Reading changes at a nanobody interface

The target is a putative secreted protein from Burkholderiales with a PEP-CTERM sorting signal: MKLKQVLSNAAVAATLLWAGIANAAWYQFTLTGDYSATWQIDSATIPDEYGLGGGMLFYDVVGNYTGAVSELADVTFYHADVGGGLTLEDYYGGSILVQTDGPQLYSGSEEAPSFLAGTYQLTEYQGPGAYTLTISAVPEPATYGMLLAGMGLVGFAVRRRQRQ

The starting binder is a nanobody (VHH): QVKLEESGGGLVQAGGSLRLSCAASERRFRAKPMAWFRQAPGAEREFVAVISSFGQNTYYADSVKGRFTISRDNAKVTVYLQMNNLKREDTAVYFCAVTEDKDVTVSPESYDYWGQGTQVTVSS

Computed backbone of the complex, before any changes:
Amino acid sequence: MKLKQVLSNAAVAATLLWAGIANAAWYQFTLTGDYSATWQIDSATIPDEYGLGGGMLFYDVVGNYTGAVSELADVTFYHADVGGGLTLEDYYGGSILVQTDGPQLYSGSEEAPSFLAGTYQLTEYQGPGAYTLTISAVPEPATYGMLLAGMGLVGFAVRRRQRQ
Amino acid sequence: QVKLEESGGGLVQAGGSLRLSCAASERRFRAKPMAWFRQAPGAEREFVAVISSFGQNTYYADSVKGRFTISRDNAKVTVYLQMNNLKREDTAVYFCAVTEDKDVTVSPESYDYWGQGTQVTVSS
Repeated sequence: MKLKQVLSNAAVAATLLWAGIANAAWYQFTLTGDYSATWQIDSATIPDEYGLGGGMLFYDVVGNYTGAVSELADVTFYHADVGGGLTLEDYYGGSILVQTDGPQLYSGSEEAPSFLAGTYQLTEYQGPGAYTLTISAVPEPATYGMLLAGMGLVGFAVRRRQRQ
Repeated sequence: QVKLEESGGGLVQAGGSLRLSCAASERRFRAKPMAWFRQAPGAEREFVAVISSFGQNTYYADSVKGRFTISRDNAKVTVYLQMNNLKREDTAVYFCAVTEDKDVTVSPESYDYWGQGTQVTVSS
């Protein structure tokens, strides 16, 4: 974000958010409760492994994973027919961070999934744990929207810059 | 505890068919490669077939290609080996295995969990 153009930035940010809402760039995942983690998945990412009616798997997803040896985890999302929910695996640390049951968190095919934004209750697979998962759509920055709305931004952007 | 349980072995005449099953105890193994190996008396375990996570890809040893089909059931944590046109040299104990590695592999040392095995005997 270009805070050096304060007033223009607000107008462009609103335009970029509106354009980005039409096409989510990223999904933000926030897991809380008996385990805590956050991660993002690009909306255009094809899962590394998938199967109809089973689920899909994303390797080396960057995030913050409590207890993991690094910022990477493998993330599996399961079809409703096989228990729903997700699994987070610390592959490089050799451990399972969390395994859950719950609703199916995506629509469409496992090859071309669309994540379902919302707040979900997940339960520990074969255990007593409970979790809340929030999936949020994060809009894509709309560079072309900046071009269309640029007249309002120039006035705000000139007032200072300083500083980096 | 991780458990892999093979079933479906038995005695069959040459030219016949058998279907082996391997049930895994952990749901997450849908997202791991699973394989069949076999071992004849006095021999090393040899690769038979492997199926990738969720069943996207399959690979076969040359000796079974065209006769055996590996598959997995997305509703269960189960892998199958359909064996057709069985030959005397297919006689062995068949083992199911799961690897924690991301890639499919033909090397038995890359597999982390093994079943107890099921006997297949092909009589002529």

The site lies largely on target strands and neighbouring loops. It mixes acidic residues (E49, D60, D74, E89, D101), tyrosines (Y50, Y59, Y78, Y91, Y125) and a glycine-rich stretch running up to M56. All structures and outcomes here come from computation, with no affinity measured. Numbering runs sequentially along each chain rather than following an antibody scheme. Every change is in the binder, and each candidate is built on and compared with the current lead, initially the starting nanobody.

Candidate 1. Problem: Characterise the predicted binding outcome of S53A+D101T. Solution: Improved binding is predicted. In CDR2, A53 rests against target E49 as serine did, and in CDR3, T101 only grazes target Y91, as aspartate did. The contacts do not explain the gain. Shedding a negative charge may suit this acidic site, but neither change is tested alone. Both are carried forward.

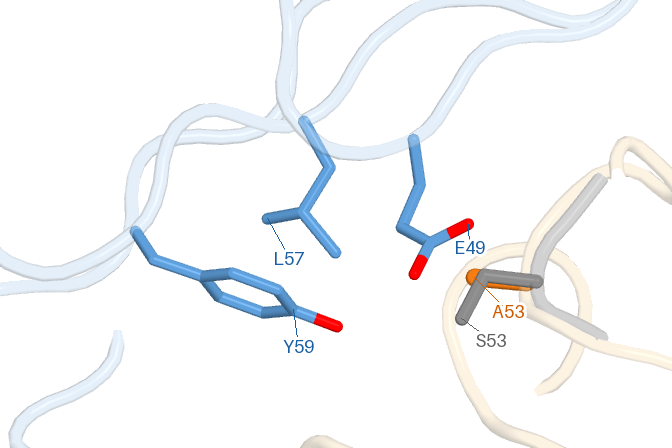
S53A near target E49, L57 and Y59, with the old side chain gray, the new one orange and target residues blue. These views use one predicted model apiece and draw its polar contacts as dashes; the discussion ignores those that don't recur across predictions.

Candidate 2. Problem: What is R27K+F54L+D103Q likely to do to binding? Solution: The prediction is that it diminishes binding. In CDR1, K27 keeps arginine's salt bridge to target D101 and its packing on Y125, but loses the hydrogen bond to the target T100 backbone. In CDR2, L54 gives up target G54, T76 and Y78 while reaching E49 and L57. Position 103 in CDR3 makes no lasting contact either way. Binder R30 gains contacts with target Y78 and V82, apparently too little to compensate. The lead stands.

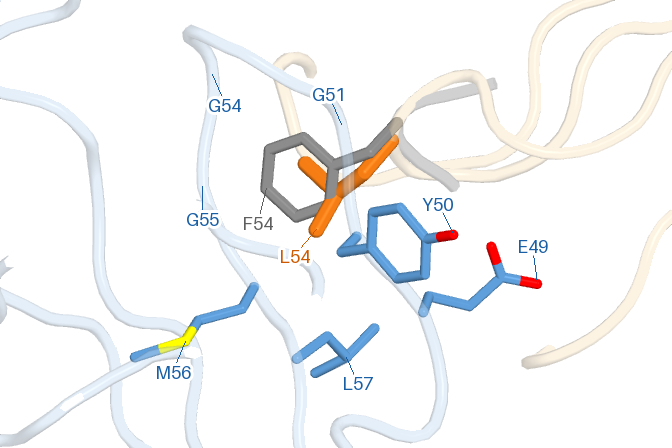
F54L among target E49, Y50, G55, M56 and L57.

Candidate 3. Problem: For R27P+F54I, indicate the direction of any predicted change in binding. Solution: Sharply downward, and no reliable complex emerges. Proline cannot supply R27's salt bridge or hydrogen bond, and it constrains the loop backbone. Isoleucine puts a branched side chain where F54's flat ring lies against target Y50, G54, G55, M56, T76 and Y78. Either change could be responsible, and neither is kept.

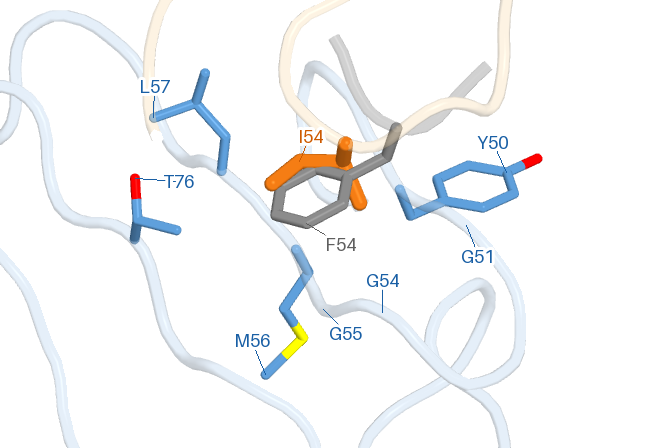
F54I with target Y50, G54, G55, M56 and T76.

Candidate 4. Problem: Would F54T bind more weakly than the current lead, or more strongly? Solution: Probably neither; predicted binding is roughly equal. However, the nanobody adopts a different pose, in which T54 touches target I96 instead of the patch around Y50 and M56. The tie therefore does not show that a small polar residue can do the ring's job in the original pose. The lead keeps F54.

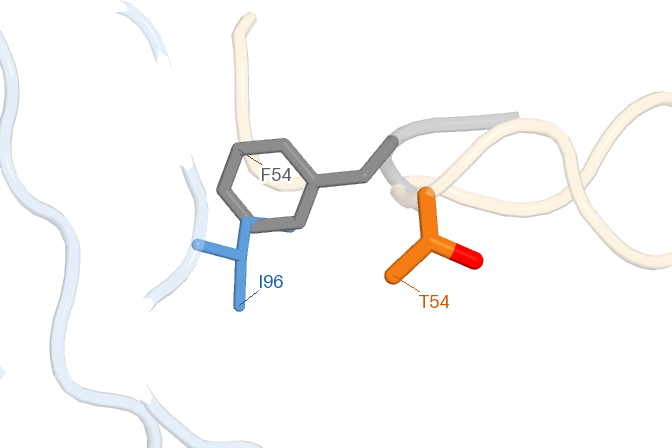
F54T and target I96, with the old binder laid onto the new pose.

Candidate 5. Problem: Characterise the predicted binding outcome of S52D+K102N. Solution: Severely impaired binding is predicted, without a trustworthy pose. In the lead's CDR3, K102 forms salt bridges with target D60 and D74, packs on Y59 and Y91, and hydrogen-bonds to Y59 through its backbone. Asparagine lacks both the charge and the reach. In CDR2, S52D puts an acid where serine just brushes target E49. Both changes plausibly work against an acidic surface, though their shares are unknown. The lead stands.

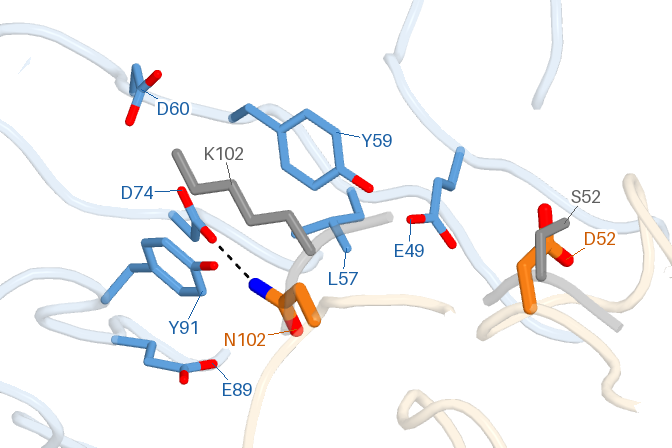
K102N and S52D with target E49, Y59, D60, D74 and Y91.

Candidate 6. Problem: What is R27Q+S52N likely to do to binding? Solution: It is expected to weaken binding. Q27 still packs on target Y125 and adds a backbone hydrogen bond to it, but the D101 salt bridge and T100 hydrogen bond disappear. N52 gains a hydrogen bond to target E49, and binder R30 picks up target Y78 and V82 contacts. A reasonable inference is that these additions cannot replace the arginine at 27. Neither change is kept.

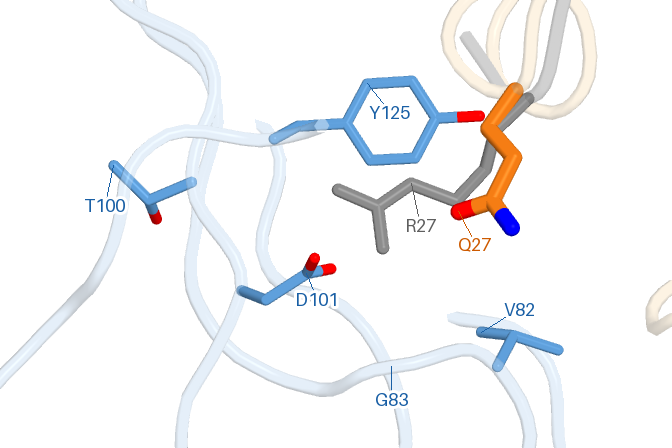
R27Q near target V82, T100, D101 and Y125.

Candidate 7. Problem: For F54L, indicate the direction of any predicted change in binding. Solution: There is essentially none. Leucine retains target Y50, G55 and M56 but loses G54, T76 and Y78. New contacts may offset this: binder R30 packs on target Y78 and hydrogen-bonds to the V82 backbone, and binder Q56 pairs backbones with target Y50. Since F54L alone is tolerated, candidate 2's decline probably involves R27K or D103Q. The lead is unchanged.

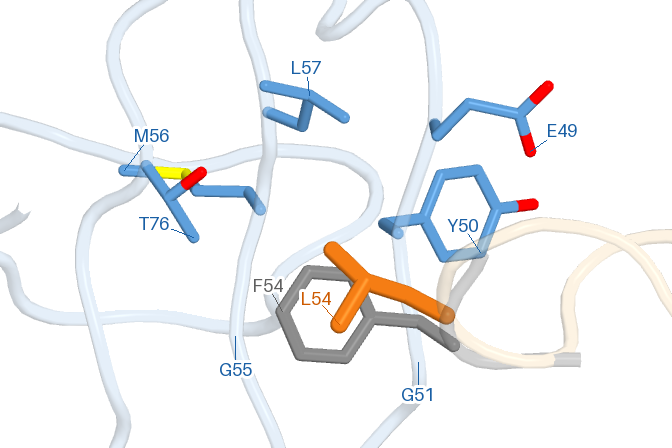
F54L beside target Y50, G55, M56 and T76.

Candidate 8. Problem: Would A53K bind more weakly than the current lead, or more strongly? Solution: Far more weakly, by prediction, and no dependable pose is found. Lysine beside target E49 sounds attractive, but A53 already sits against that residue. With serine and alanine both accommodated, the likeliest reading is that a long side chain has no room, even with a complementary charge. A53 stays.

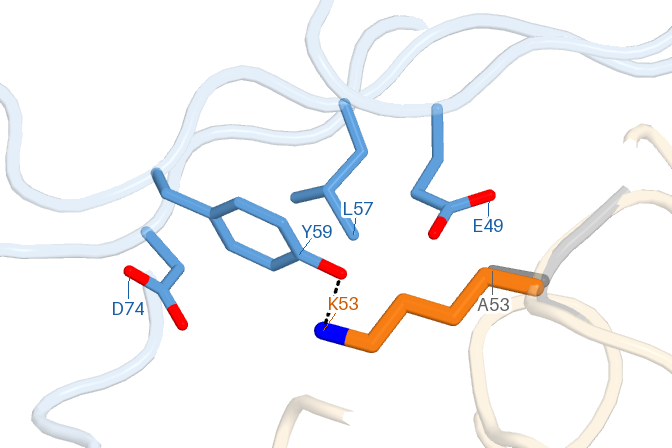
A53K near target E49, L57, Y59 and D74.

Candidate 9. Problem: Characterise the predicted binding outcome of R30T+E100S. Solution: Predicted binding is badly impaired, and the complex cannot be placed with confidence. In the lead, R30 in CDR1 packs on target V82, while E100 in CDR3 sits near the like-charged target E89. Threonine offers less reach, but serine should relieve a repulsion. These contacts do not account for so large a fall. The lead stands.

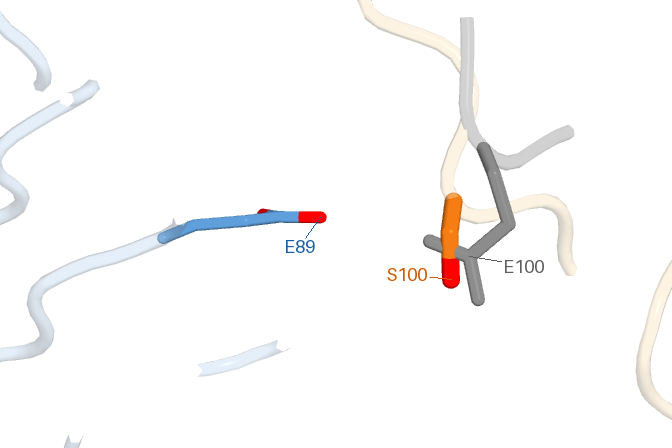
E100S and target E89.

Candidate 10. Problem: What is Q56S likely to do to binding? Solution: It is predicted to enhance binding. Glutamine at this CDR2 position packs on target Y50, whereas serine hydrogen-bonds to target E49. Framework residue N74 also gains a hydrogen bond to the target L52 backbone. The short hydroxyl side chain seems well placed for the carboxylate and may let the loop settle against the strand. This single change earns the credit and joins the lead.

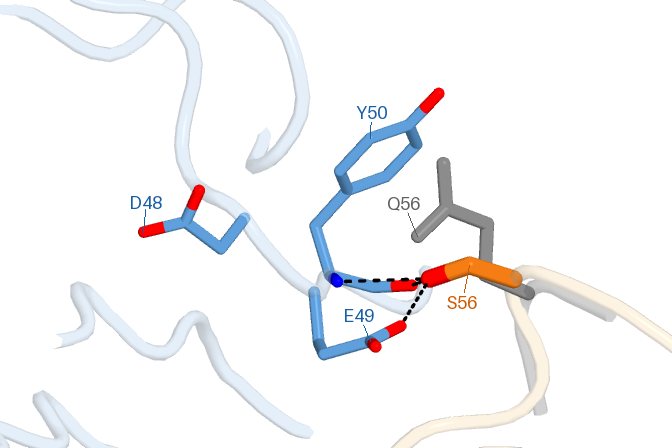
Q56S beside target D48, E49 and Y50.

Candidate 11. Problem: For K32R+E100R, indicate the direction of any predicted change in binding. Solution: Steeply downward, with no credible pose. In the lead, K32 in CDR1 forms a salt bridge with target E89, and binder E100 lies near the same acid. Two arginines look compatible on charge alone, so the old contacts leave the result unexplained. Their bulk may be awkward in this particular loop context. The pair is set aside.

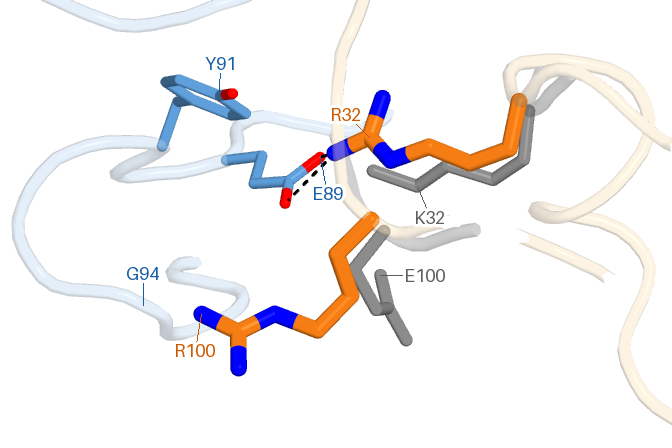
E100R and K32R with target E89, Y91 and G94.

Candidate 12. Problem: Would K32R+F54V bind more weakly than the current lead, or more strongly? Solution: Much more weakly is the prediction, again without a settled pose. Arginine preserves the charge facing target E89, while valine is probably too short to cover F54's patch from target Y50 across to Y78. K32R also appears in candidate 11, but neither candidate isolates it. The lead stands.

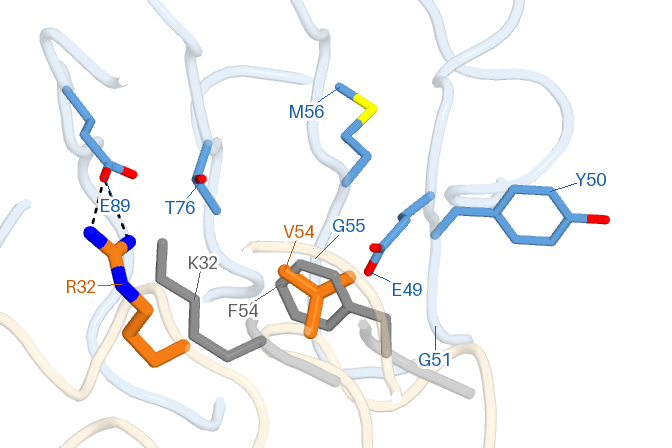
F54V and K32R with target Y50, G55, M56, T76 and E89.

Candidate 13. Problem: Characterise the predicted binding outcome of R27F+E100A. Solution: Greatly impaired binding is predicted. F27 keeps the packing on target Y125 but loses Y78, the T100 hydrogen bond and the D101 salt bridge. A100 removes the like charge near target E89 and makes no stable contact, and binder N74 loses its bond to target L52. The pattern suggests that position 27 needs arginine's polar tip as well as its packing, although E100A may contribute. Neither change is kept.

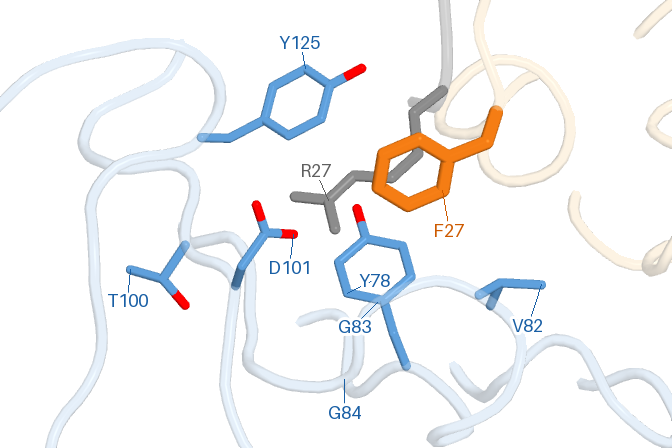
R27F near target Y78, V82, T100, D101 and Y125.

Candidate 14. Problem: What is R30S+K32R+D103Y likely to do to binding? Solution: It should strengthen binding, according to the model. Y103 packs on target Y59, where aspartate had no regular partner. R32 maintains the salt bridge to target E89, and S30 gives up target V82. Binder R27 now hydrogen-bonds to the V82 backbone and S56 pairs backbones with target Y50, though N74's bond to target L52 is lost. The new aromatic contact is a plausible contributor, but credit belongs to the set. R32 is evidently acceptable in this company, and all three changes are carried forward.

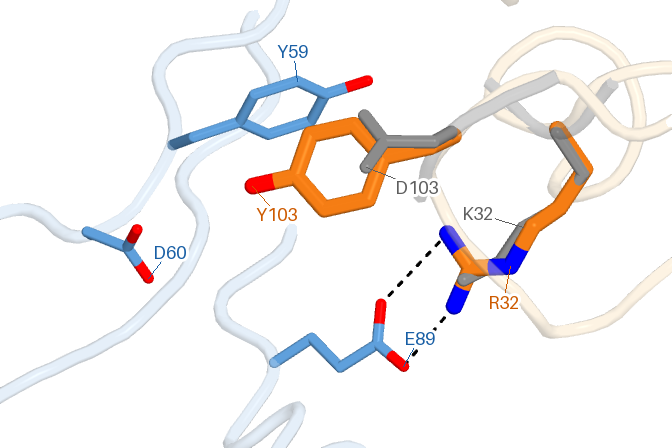
D103Y and K32R with target Y59, D60 and E89.

Candidate 15. Problem: For E100R+V104G, indicate the direction of any predicted change in binding. Solution: Upward: predicted binding improves. R100 only skims target Y91 and G94, much as glutamate skimmed Y91, and CDR3 position 104 has no persistent contact before or after. Elsewhere, binder E26 gains packing and a hydrogen bond with target Y125, and R28 packs on target Y78. R27 loses target Y78 and T100, and F54 loses target L57. Added positive charge or loop flexibility may help indirectly. The arginines of candidate 11 now coexist in an improved design, so context matters. Both changes join the lead.

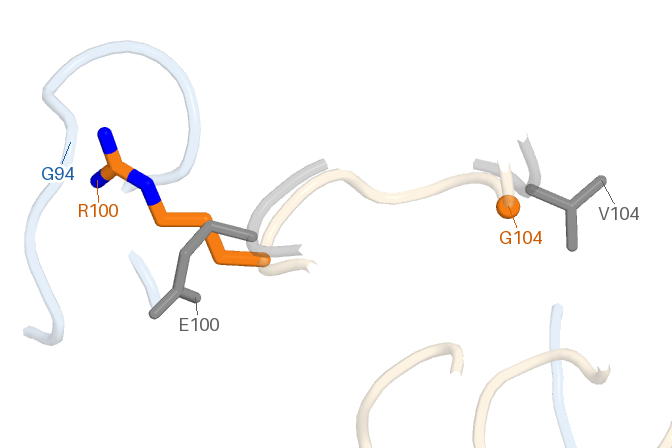
E100R and V104G with target G94.

Candidate 16. Problem: Would R27N+R32Q+S52N bind more weakly than the current lead, or more strongly? Solution: Far more weakly, the model predicts. N27 retains target V82 and hydrogen-bonds to Y125, but loses the D101 salt bridge. Q32 loses the bridge to target E89, and N52 merely brushes target E49, which serine hydrogen-bonds in this lead. Binder S56 leans on target E49 but releases Y50. Losing charge pairs while loosening CDR2 plausibly explains the fall. The lead stands.

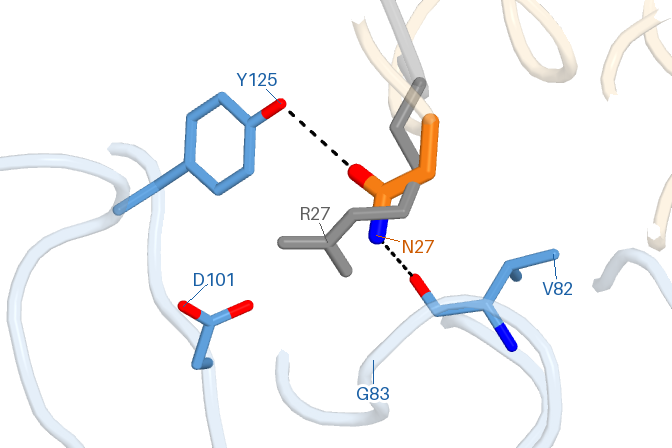
R27N near target V82, G83, D101 and Y125.

The best design overall is candidate 15, predicted to bind far better than the start through a confidently modelled interface. It carries R30S+K32R+S53A+Q56S+E100R+D101T+D103Y+V104G.

Final sequence: QVKLEESGGGLVQAGGSLRLSCAASERRFSARPMAWFRQAPGAEREFVAVISAFGSNTYYADSVKGRFTISRDNAKVTVYLQMNNLKREDTAVYFCAVTRTKYGTVSPESYDYWGQGTQVTVSS

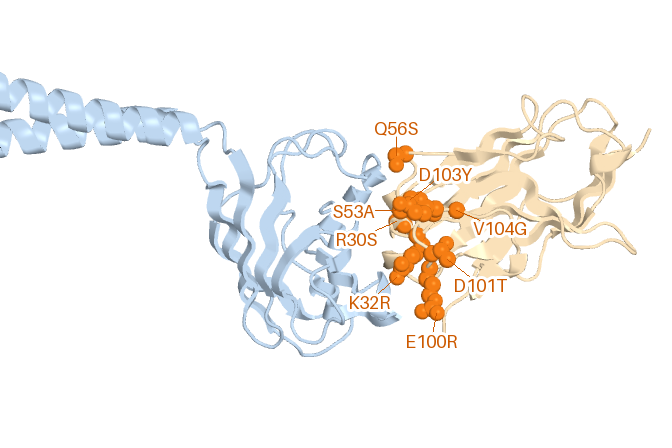
The final complex, with the target pale blue, the binder pale orange and side chains that differ from the start as orange spheres.

For this target, the predictions favor long, positive side chains placed against its acids: binder R27 and R28 at target D101, R32 at E89, and K102 at D60 and D74. Every candidate replacing R27 fares worse, though always with other changes present. Beside target E49, the models favor small residues: alanine at binder position 53 and hydrogen-bonding serines at 52 and 56, supported by N57. Position 54 suits phenylalanine, or about equally leucine, against the target's Y50 to M56 patch. Binder Y103 on target Y59, E26 on target Y125 and N74 on the target L52 backbone round out the interface.

The predictions argue against a long side chain at 53 and, less directly, against neutralising 27, 32 or 102, putting an acid or asparagine at 52, or using valine or isoleucine at 54. They favor R32 and R100 only within the combinations described, since that pair alone fares badly on an earlier lead.